A tyrosine, with two phenylalanines close by, marks a hydrophobic patch on the target, the RNA polymerase subunit sigma-70 from Clostridium. A 68-residue minibinder lays its fourth helix on this patch and its third across a mixed acidic and hydrophobic surface. All structures and binding outcomes here are computed predictions, not assay results.

Target sequence: MNDKDIIQGILRKDTSALNNLIDKYGSIIYNVIASVLNGSHENSSIDECVDDVLLCLWNNIDCFSIDKGVLKNWIIVVAKNKALTYKKKLKKDLQNVELESTQINSNENIEESYLEKDRLNEAMILLNNLDEVDKEIFKARYFEDKSISAIAKDLNLSKMAVYNRLSRGRKKLKKIISDKNIELIL

Starting binder: MSSFREIVREKIESVDDEELKRKIVRALKKAGDNSWDTRIEVRILKQEVKKKSPELELVIFILMILSQ

Predicted complex (target, then binder):
Amino acid sequence: MNDKDIIQGILRKDTSALNNLIDKYGSIIYNVIASVLNGSHENSSIDECVDDVLLCLWNNIDCFSIDKGVLKNWIIVVAKNKALTYKKKLKKDLQNVELESTQINSNENIEESYLEKDRLNEAMILLNNLDEVDKEIFKARYFEDKSISAIAKDLNLSKMAVYNRLSRGRKKLKKIISDKNIELIL
Amino acid sequence: MSSFREIVREKIESVDDEELKRKIVRALKKAGDNSWDTRIEVRILKQEVKKKSPELELVIFILMILSQ
């Protein structure tokens, strides 16, 4: 599929065109990101950065003009800029931990509403398979939409520790969910 | 003692939006592929669910876990 067809498909929100973009440009995106996020502390962020680039392309393909250039070059620019933003955030988090720890953000968790408690209770069927620290990490990440940086600050953990706990916890939960055969029912 | 599968099925069946329901069912069937397109489709669904049908947050969590 040529680039014009890919662009038109994404403009129509046709997810098969996203597939074609990934088939054609996925390795290029990965390699650009990996060349920027090349430190051992940064490798764990590559997959997340790839996903963010793909979502950015999906949401913003209308910002690309065929008249202005080649799609490949634009994708490389988007991938590089996203990776540099990730690298800056990783470096800034290491340097600015003291500044963020002195900021007073009162998130007043006054009390869970009854409706929110019901949704959380259903999720706790899965989350109770994790230790208490991992439960809090998954709750914050997936239900409160907190960044890894915010979670690390809130729990007094390094960002690497949060990432590793997320990685291991996802593997554990994935096995539990697969053992329940949810995909076979539907 | 409702099975976890039945809880998930009931959540999906409670949705009035048939197009959203179809997208979720399709994503659940594909979630084990671990492909980049499946992961991005799940993120798109999360955005839609957050706006339209927050009762499906458990199902989106399952999709996020399976597609990683």

Each step makes its swaps in the current lead, the best binder so far.

## Step 1: L28->K + I65->E

Binder L28 grazes target I182 and E183, while I65, on helix 4, nestles among target F138, Y142, L173 and I177. Introduced into the starting binder, these swaps produce a large loss in predicted binding. No reliable pose emerges. Burying a charge in the hydrophobic patch is a plausible cause, though K28 may contribute.

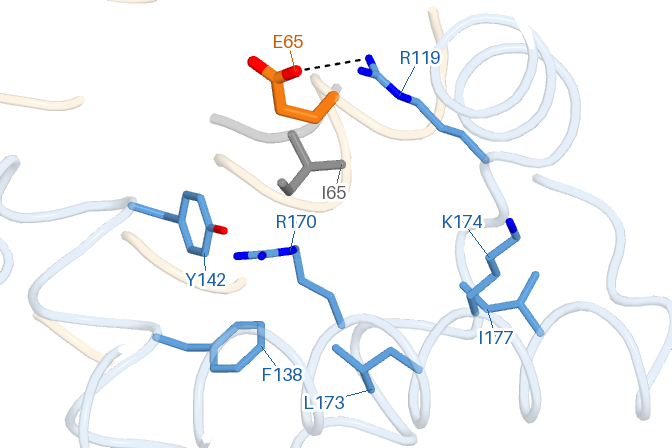
I65->E near target F138, Y142, L173 and I177, with the old side chain gray, the new one orange and target residues blue. The close-ups each come from a single predicted structure, whose polar contacts are dashed; a bond that most other predictions lack is treated as absent in the text.

## Step 2: I7->L + D37->K

Binder I7, on helix 1, brushes target E122 and I125, and D37, on helix 3, rests on target N19. The predicted effect on binding is an improvement, making this the current lead. K37 keeps the N19 contact, reaches target I22 and forms a salt bridge with D23, while L7 stays peripheral. Replacing a negative charge with a positive one beside an aspartate probably helps.

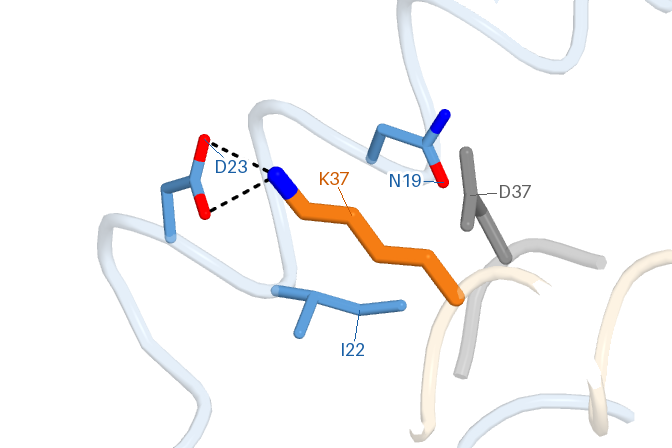
D37->K beside target N19, I22 and D23.

## Step 3: I40->A + K46->A

On binder helix 3, I40 lies against target L18, L54 and L55, while K46 pairs with target D145 and hydrogen-bonds to the Y142 backbone. For this binder, the swaps greatly hinder predicted binding. A40 touches only target I22, and A46 has no lasting partner. Alanine seems too small for the leucine patch and cannot form a salt bridge, so either loss could matter.

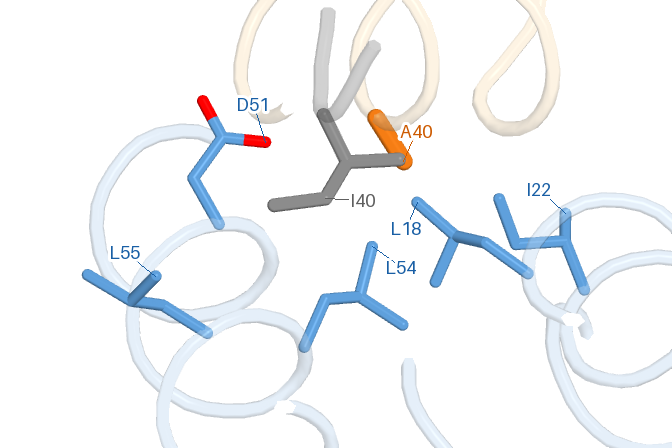
I40->A among target L18, I22, L54 and L55.

## Step 4: S3->R + F4->W + W36->R

Binder S3 has no steady contact, F4 sits on target I125, L126, K180 and I182, and W36 covers target I22, G26, Y30 and V50. This variant is predicted to be a stronger binder and becomes the current lead.

R3 stays free, while W4 keeps target I125 and L126 and reaches I177, N181 and I185. R36 forms salt bridges with target D47 and D51 while lying along V50 and L54. Both the broader ring and the charge pairing may contribute.

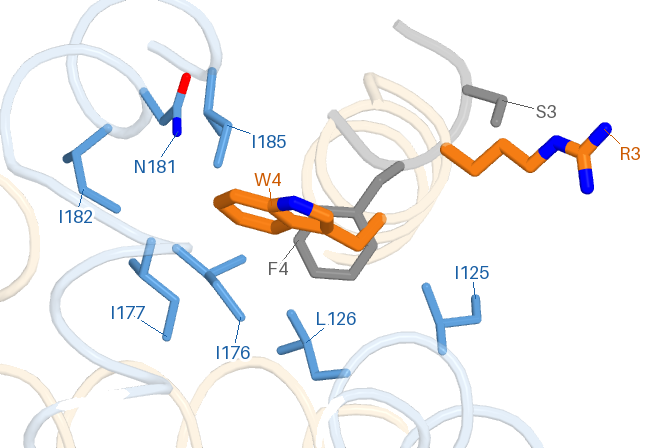
F4->W + S3->R, with target I125, L126, I177, N181 and I185.

## Step 5: K37->R + Q47->W

Binder K37 pairs with target D23, and Q47, further along helix 3, skims target L55 and N59. Carrying both swaps, the binder underperforms the current lead in predicted binding. R37 still touches target N19 and I22 but loses the salt bridge, and W47 finds no stable partner. The missing charge pair may account for some of the drop.

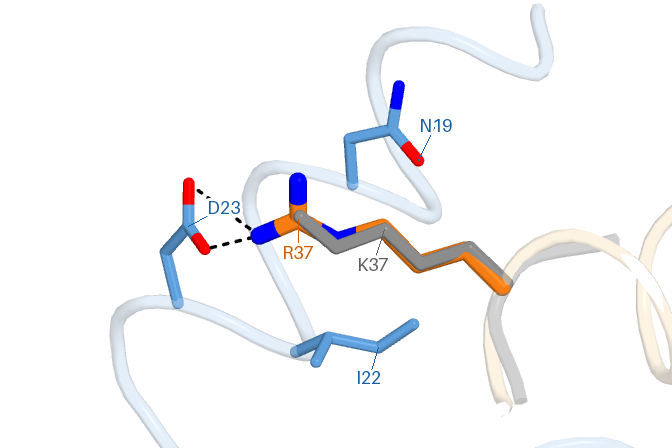
K37->R beside target N19, I22 and D23.

## Step 6: K11->R + E57->T

Binder K11 and E57 form salt bridges with target E122 and R119, respectively. This variant's computed binding is on par with that of the current lead, which stays. R11 preserves its bridge, while T57 gives up the other but still lies against target R119 and F143. The charge at binder position 57 appears dispensable.

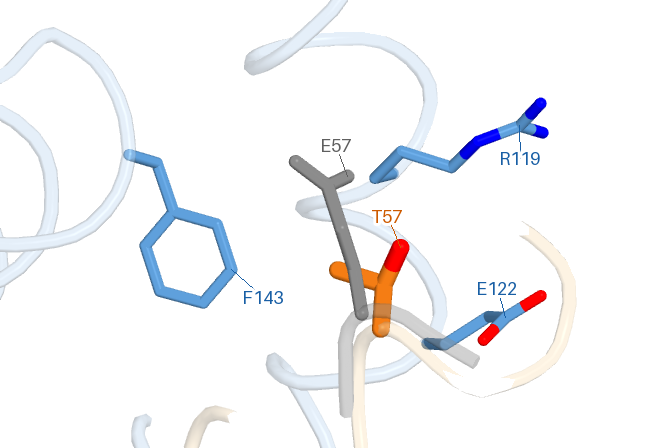
E57->T near target R119, E122 and F143.

## Step 7: L7->A + I65->S

Binder L7 now leans on target E122, and I65 fills the patch around target Y142. Together, the swaps produce a large loss in predicted binding. A7 loses contact, and S65 only grazes target F138 and R170. As in step 1, removing hydrophobic bulk from binder position 65 is the likely cost, although neither step isolates it.

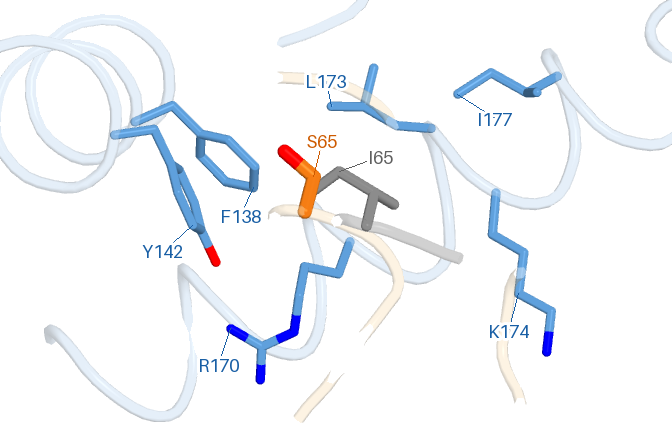
I65->S among target F138, Y142, R170, L173 and I177.

## Step 8: L28->I + P54->I + Q68->N

Binder L28, on helix 2, touches target I182 and L186. The binder's loop residues P54 and Q68 make backbone hydrogen bonds to target R119 and K174, respectively. The modelled effect on binding is a reduction. I28 and I54 disengage, and N68 barely reaches target R170 and K174, suggesting that several small losses add up.

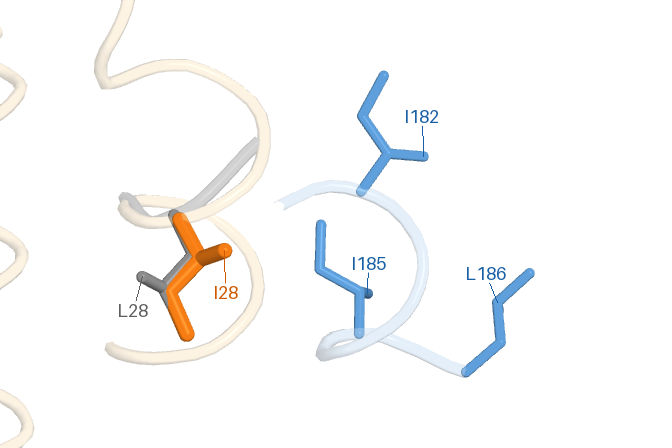
L28->I near target I182, I185 and L186.

## Step 9: R5->K + S35->T + E57->T

Binder R5 hydrogen-bonds to target N181, S35 sits free in a loop, and E57 pairs with target R119. This combination is predicted to be binding-neutral and is not kept. K5 loses the hydrogen bond and T57 the salt bridge, yet both stay against the target, while T35 remains free. Packing may be enough at positions 5 and 57.

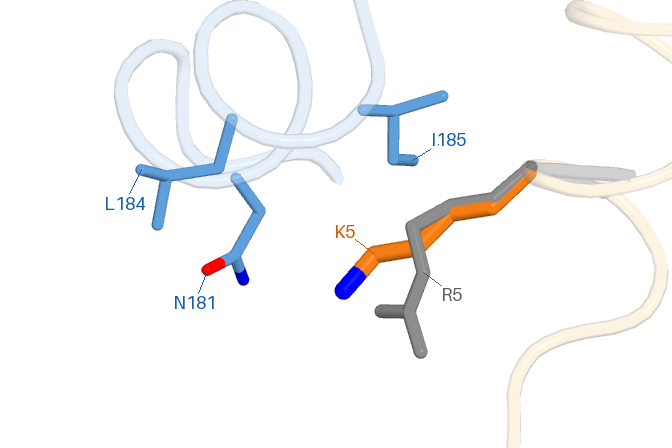
R5->K beside target N181, L184 and I185.

## Step 10: R9->Q + I40->N

Binder R9 hydrogen-bonds to the target backbone at L184 and I185, and I40 contacts target L18, D51 and L54. The variant is expected to be a weaker binder than the current lead. Q9 loses its hydrogen bonds, while N40 gains one to target D51 but leaves L18. The new polar contact apparently cannot repay these losses.

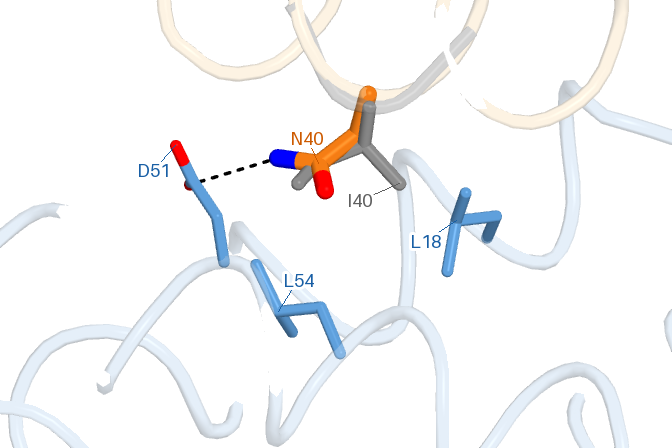
I40->N among target L18, D51 and L54.

## Step 11: K46->N + Q47->I

Binder K46 pairs with target D145, while Q47 lightly touches target L55 and N59. With these swaps, the binder falls short of the current lead in modelled binding. I47 settles onto target L55, but uncharged N46 loses D145. The salt bridge is probably worth more than the added hydrophobic contact.

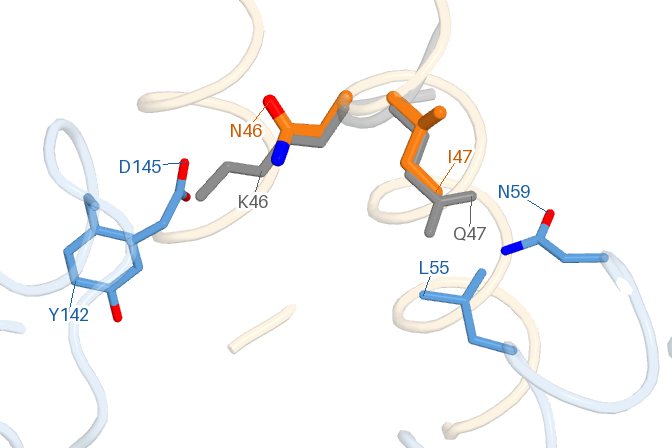
K46->N + Q47->I, with target L55, N59, Y142 and D145.

## Step 12: I40->R + E41->D

Binder I40 sits on target L18, D51 and L54, and E41 grazes target T15, L18 and N19. This variant's predicted binding is far weaker than that of the current lead. Neither new residue holds a contact, and binder R36 loses both salt bridges. A long, charged side chain probably fits the leucine patch poorly and disturbs its neighbor.

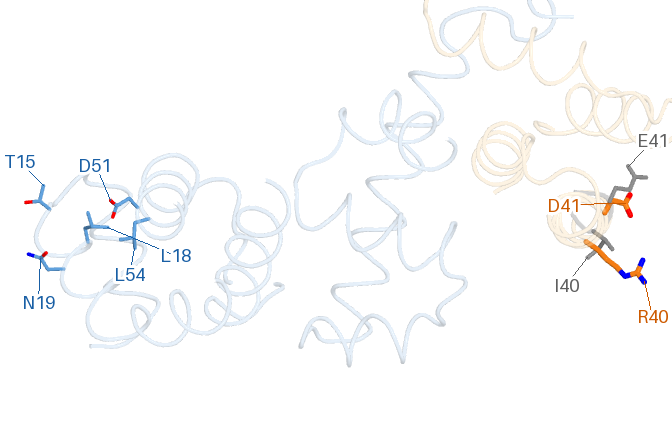
I40->R + E41->D near target T15, L18, N19, D51 and L54.

## Step 13: R36->K + K37->R + P54->E

Binder R36 bridges target D47 and D51, K37 pairs with target D23, and P54 rests on target R119. In the current lead, these swaps produce a large loss in computed binding. R37 keeps its salt bridge this time and E54 gains one with target R119, but K36 engages neither aspartate. Arginine's broad guanidinium group may span two acids as lysine cannot, though the other swaps could share the blame.

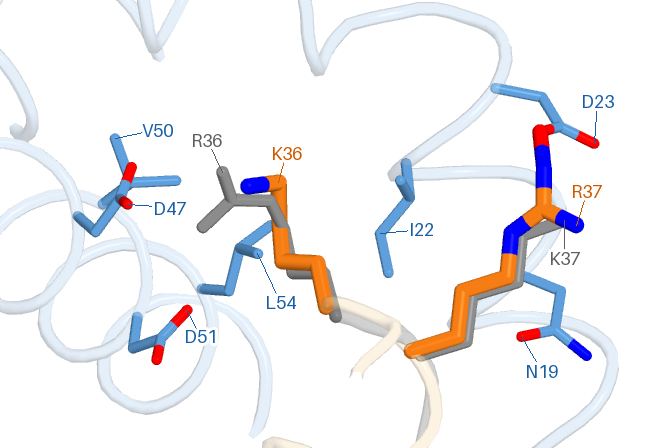
R36->K + K37->R, with target D23, D47, V50, D51 and L54.

## Step 14: S2->P + L66->M

Binder S2 has no regular partner. L66, on helix 4, touches target I177 and I182 and makes a backbone hydrogen bond to K174. The predicted effect on binding is an improvement, and this becomes the current lead. P2 stays free, while M66 lies along target K174, I177 and S178 without that bond. Flexible methionine may fit better, but the contacts do not clearly explain the gain.

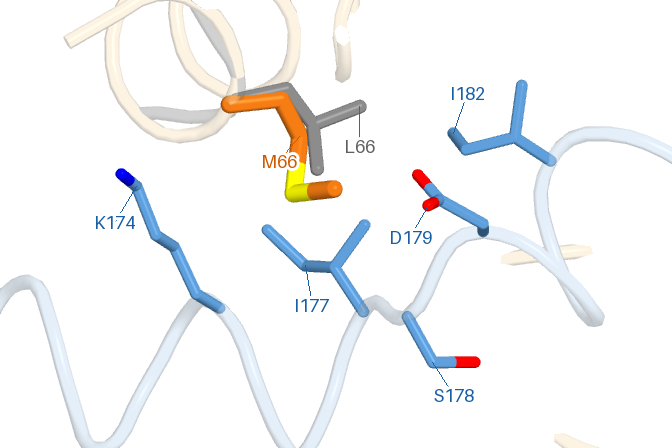
L66->M beside target K174, I177, S178 and I182.

## Step 15: L7->H + K29->M + Q47->V

Binder L7 touches target E122, K29 rests on target L186, and Q47 skims target L55 and N59. The swaps severely hinder predicted binding. M29 and V47 make no lasting contact, H7 meets target I182 and E183 instead, and binder W4 leaves target I125 and L126. This suggests a shifted pose that sacrifices hydrophobic packing by helix 1.

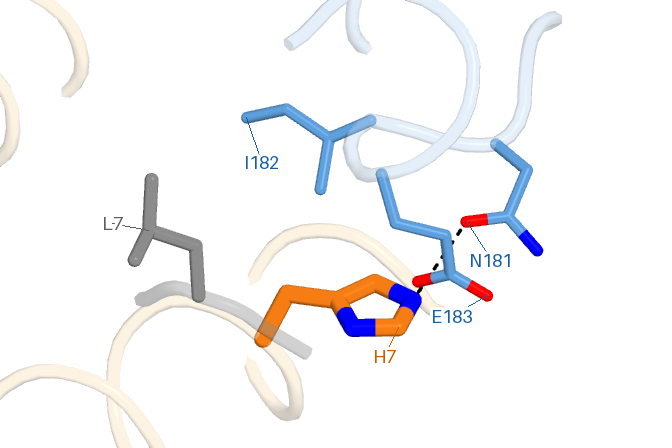
L7->H near target N181, I182 and E183, with the old binder laid onto the new pose.

## Step 16: I40->W + Q47->S + K50->N

Binder I40 occupies the leucine patch, Q47 brushes target L55 and N59, and K50 pairs with target D145. The variant is modelled as a weaker binder than the current lead. W40 adds target I22 and L55, but S47 and N50 disengage, and binder R36 loses its hydrogen bond to target D47 and its contact with L54. Crowding by tryptophan, the lost D145 bridge, or both may be responsible.

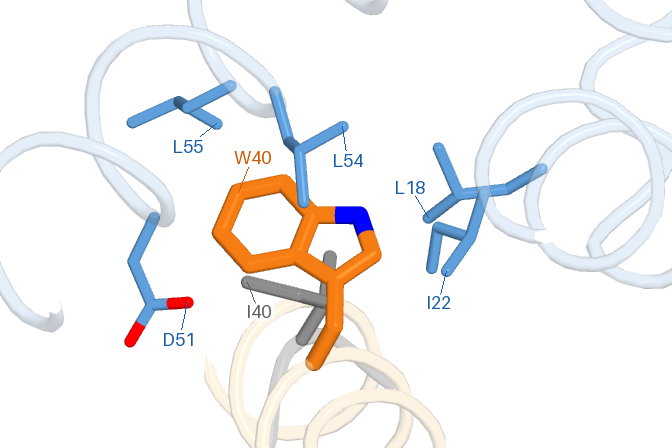
I40->W among target L18, I22, D51, L54 and L55.

## What this target wants

The best design comes from step 14 and is predicted to bind far better than the start. It carries S2->P + S3->R + F4->W + I7->L + W36->R + D37->K + L66->M.

Final binder: MPRWRELVREKIESVDDEELKRKIVRALKKAGDNSRKTRIEVRILKQEVKKKSPELELVIFILMIMSQ

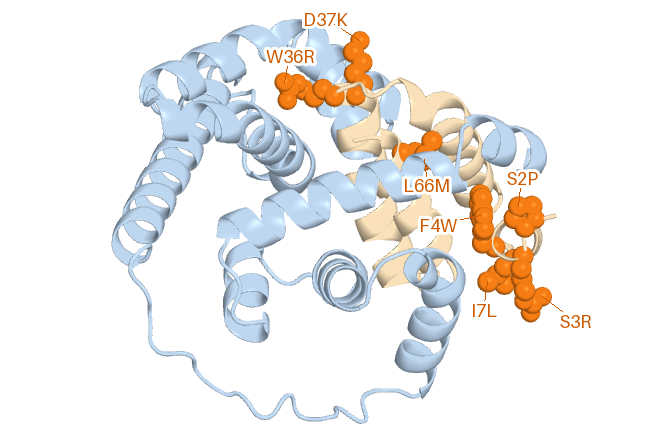
The final complex, with the target pale blue, the binder pale orange and side chains that differ from the start as orange spheres.

The predictions favor hydrophobic anchors bordered by positive charges, although grouped swaps leave individual contributions uncertain. On binder helix 4, I65 and the untested F61 fill the patch around target Y142, with M66 alongside. On helix 1, a large aromatic at position 4 covers target I125 and L126. Helix 3 does best with a medium, branched hydrophobe at 40, arginine at 36 for target D47 and D51, lysine at 37 for target D23, and lysines at 46 and 50 for target D145.

Binder positions 5, 11, 35 and 57 appear to tolerate modest changes. The predictions disfavor small, polar or charged side chains at 40 and 65, possibly extra bulk at 40, and swaps that break the salt bridges of helix 3, even when they preserve the charge.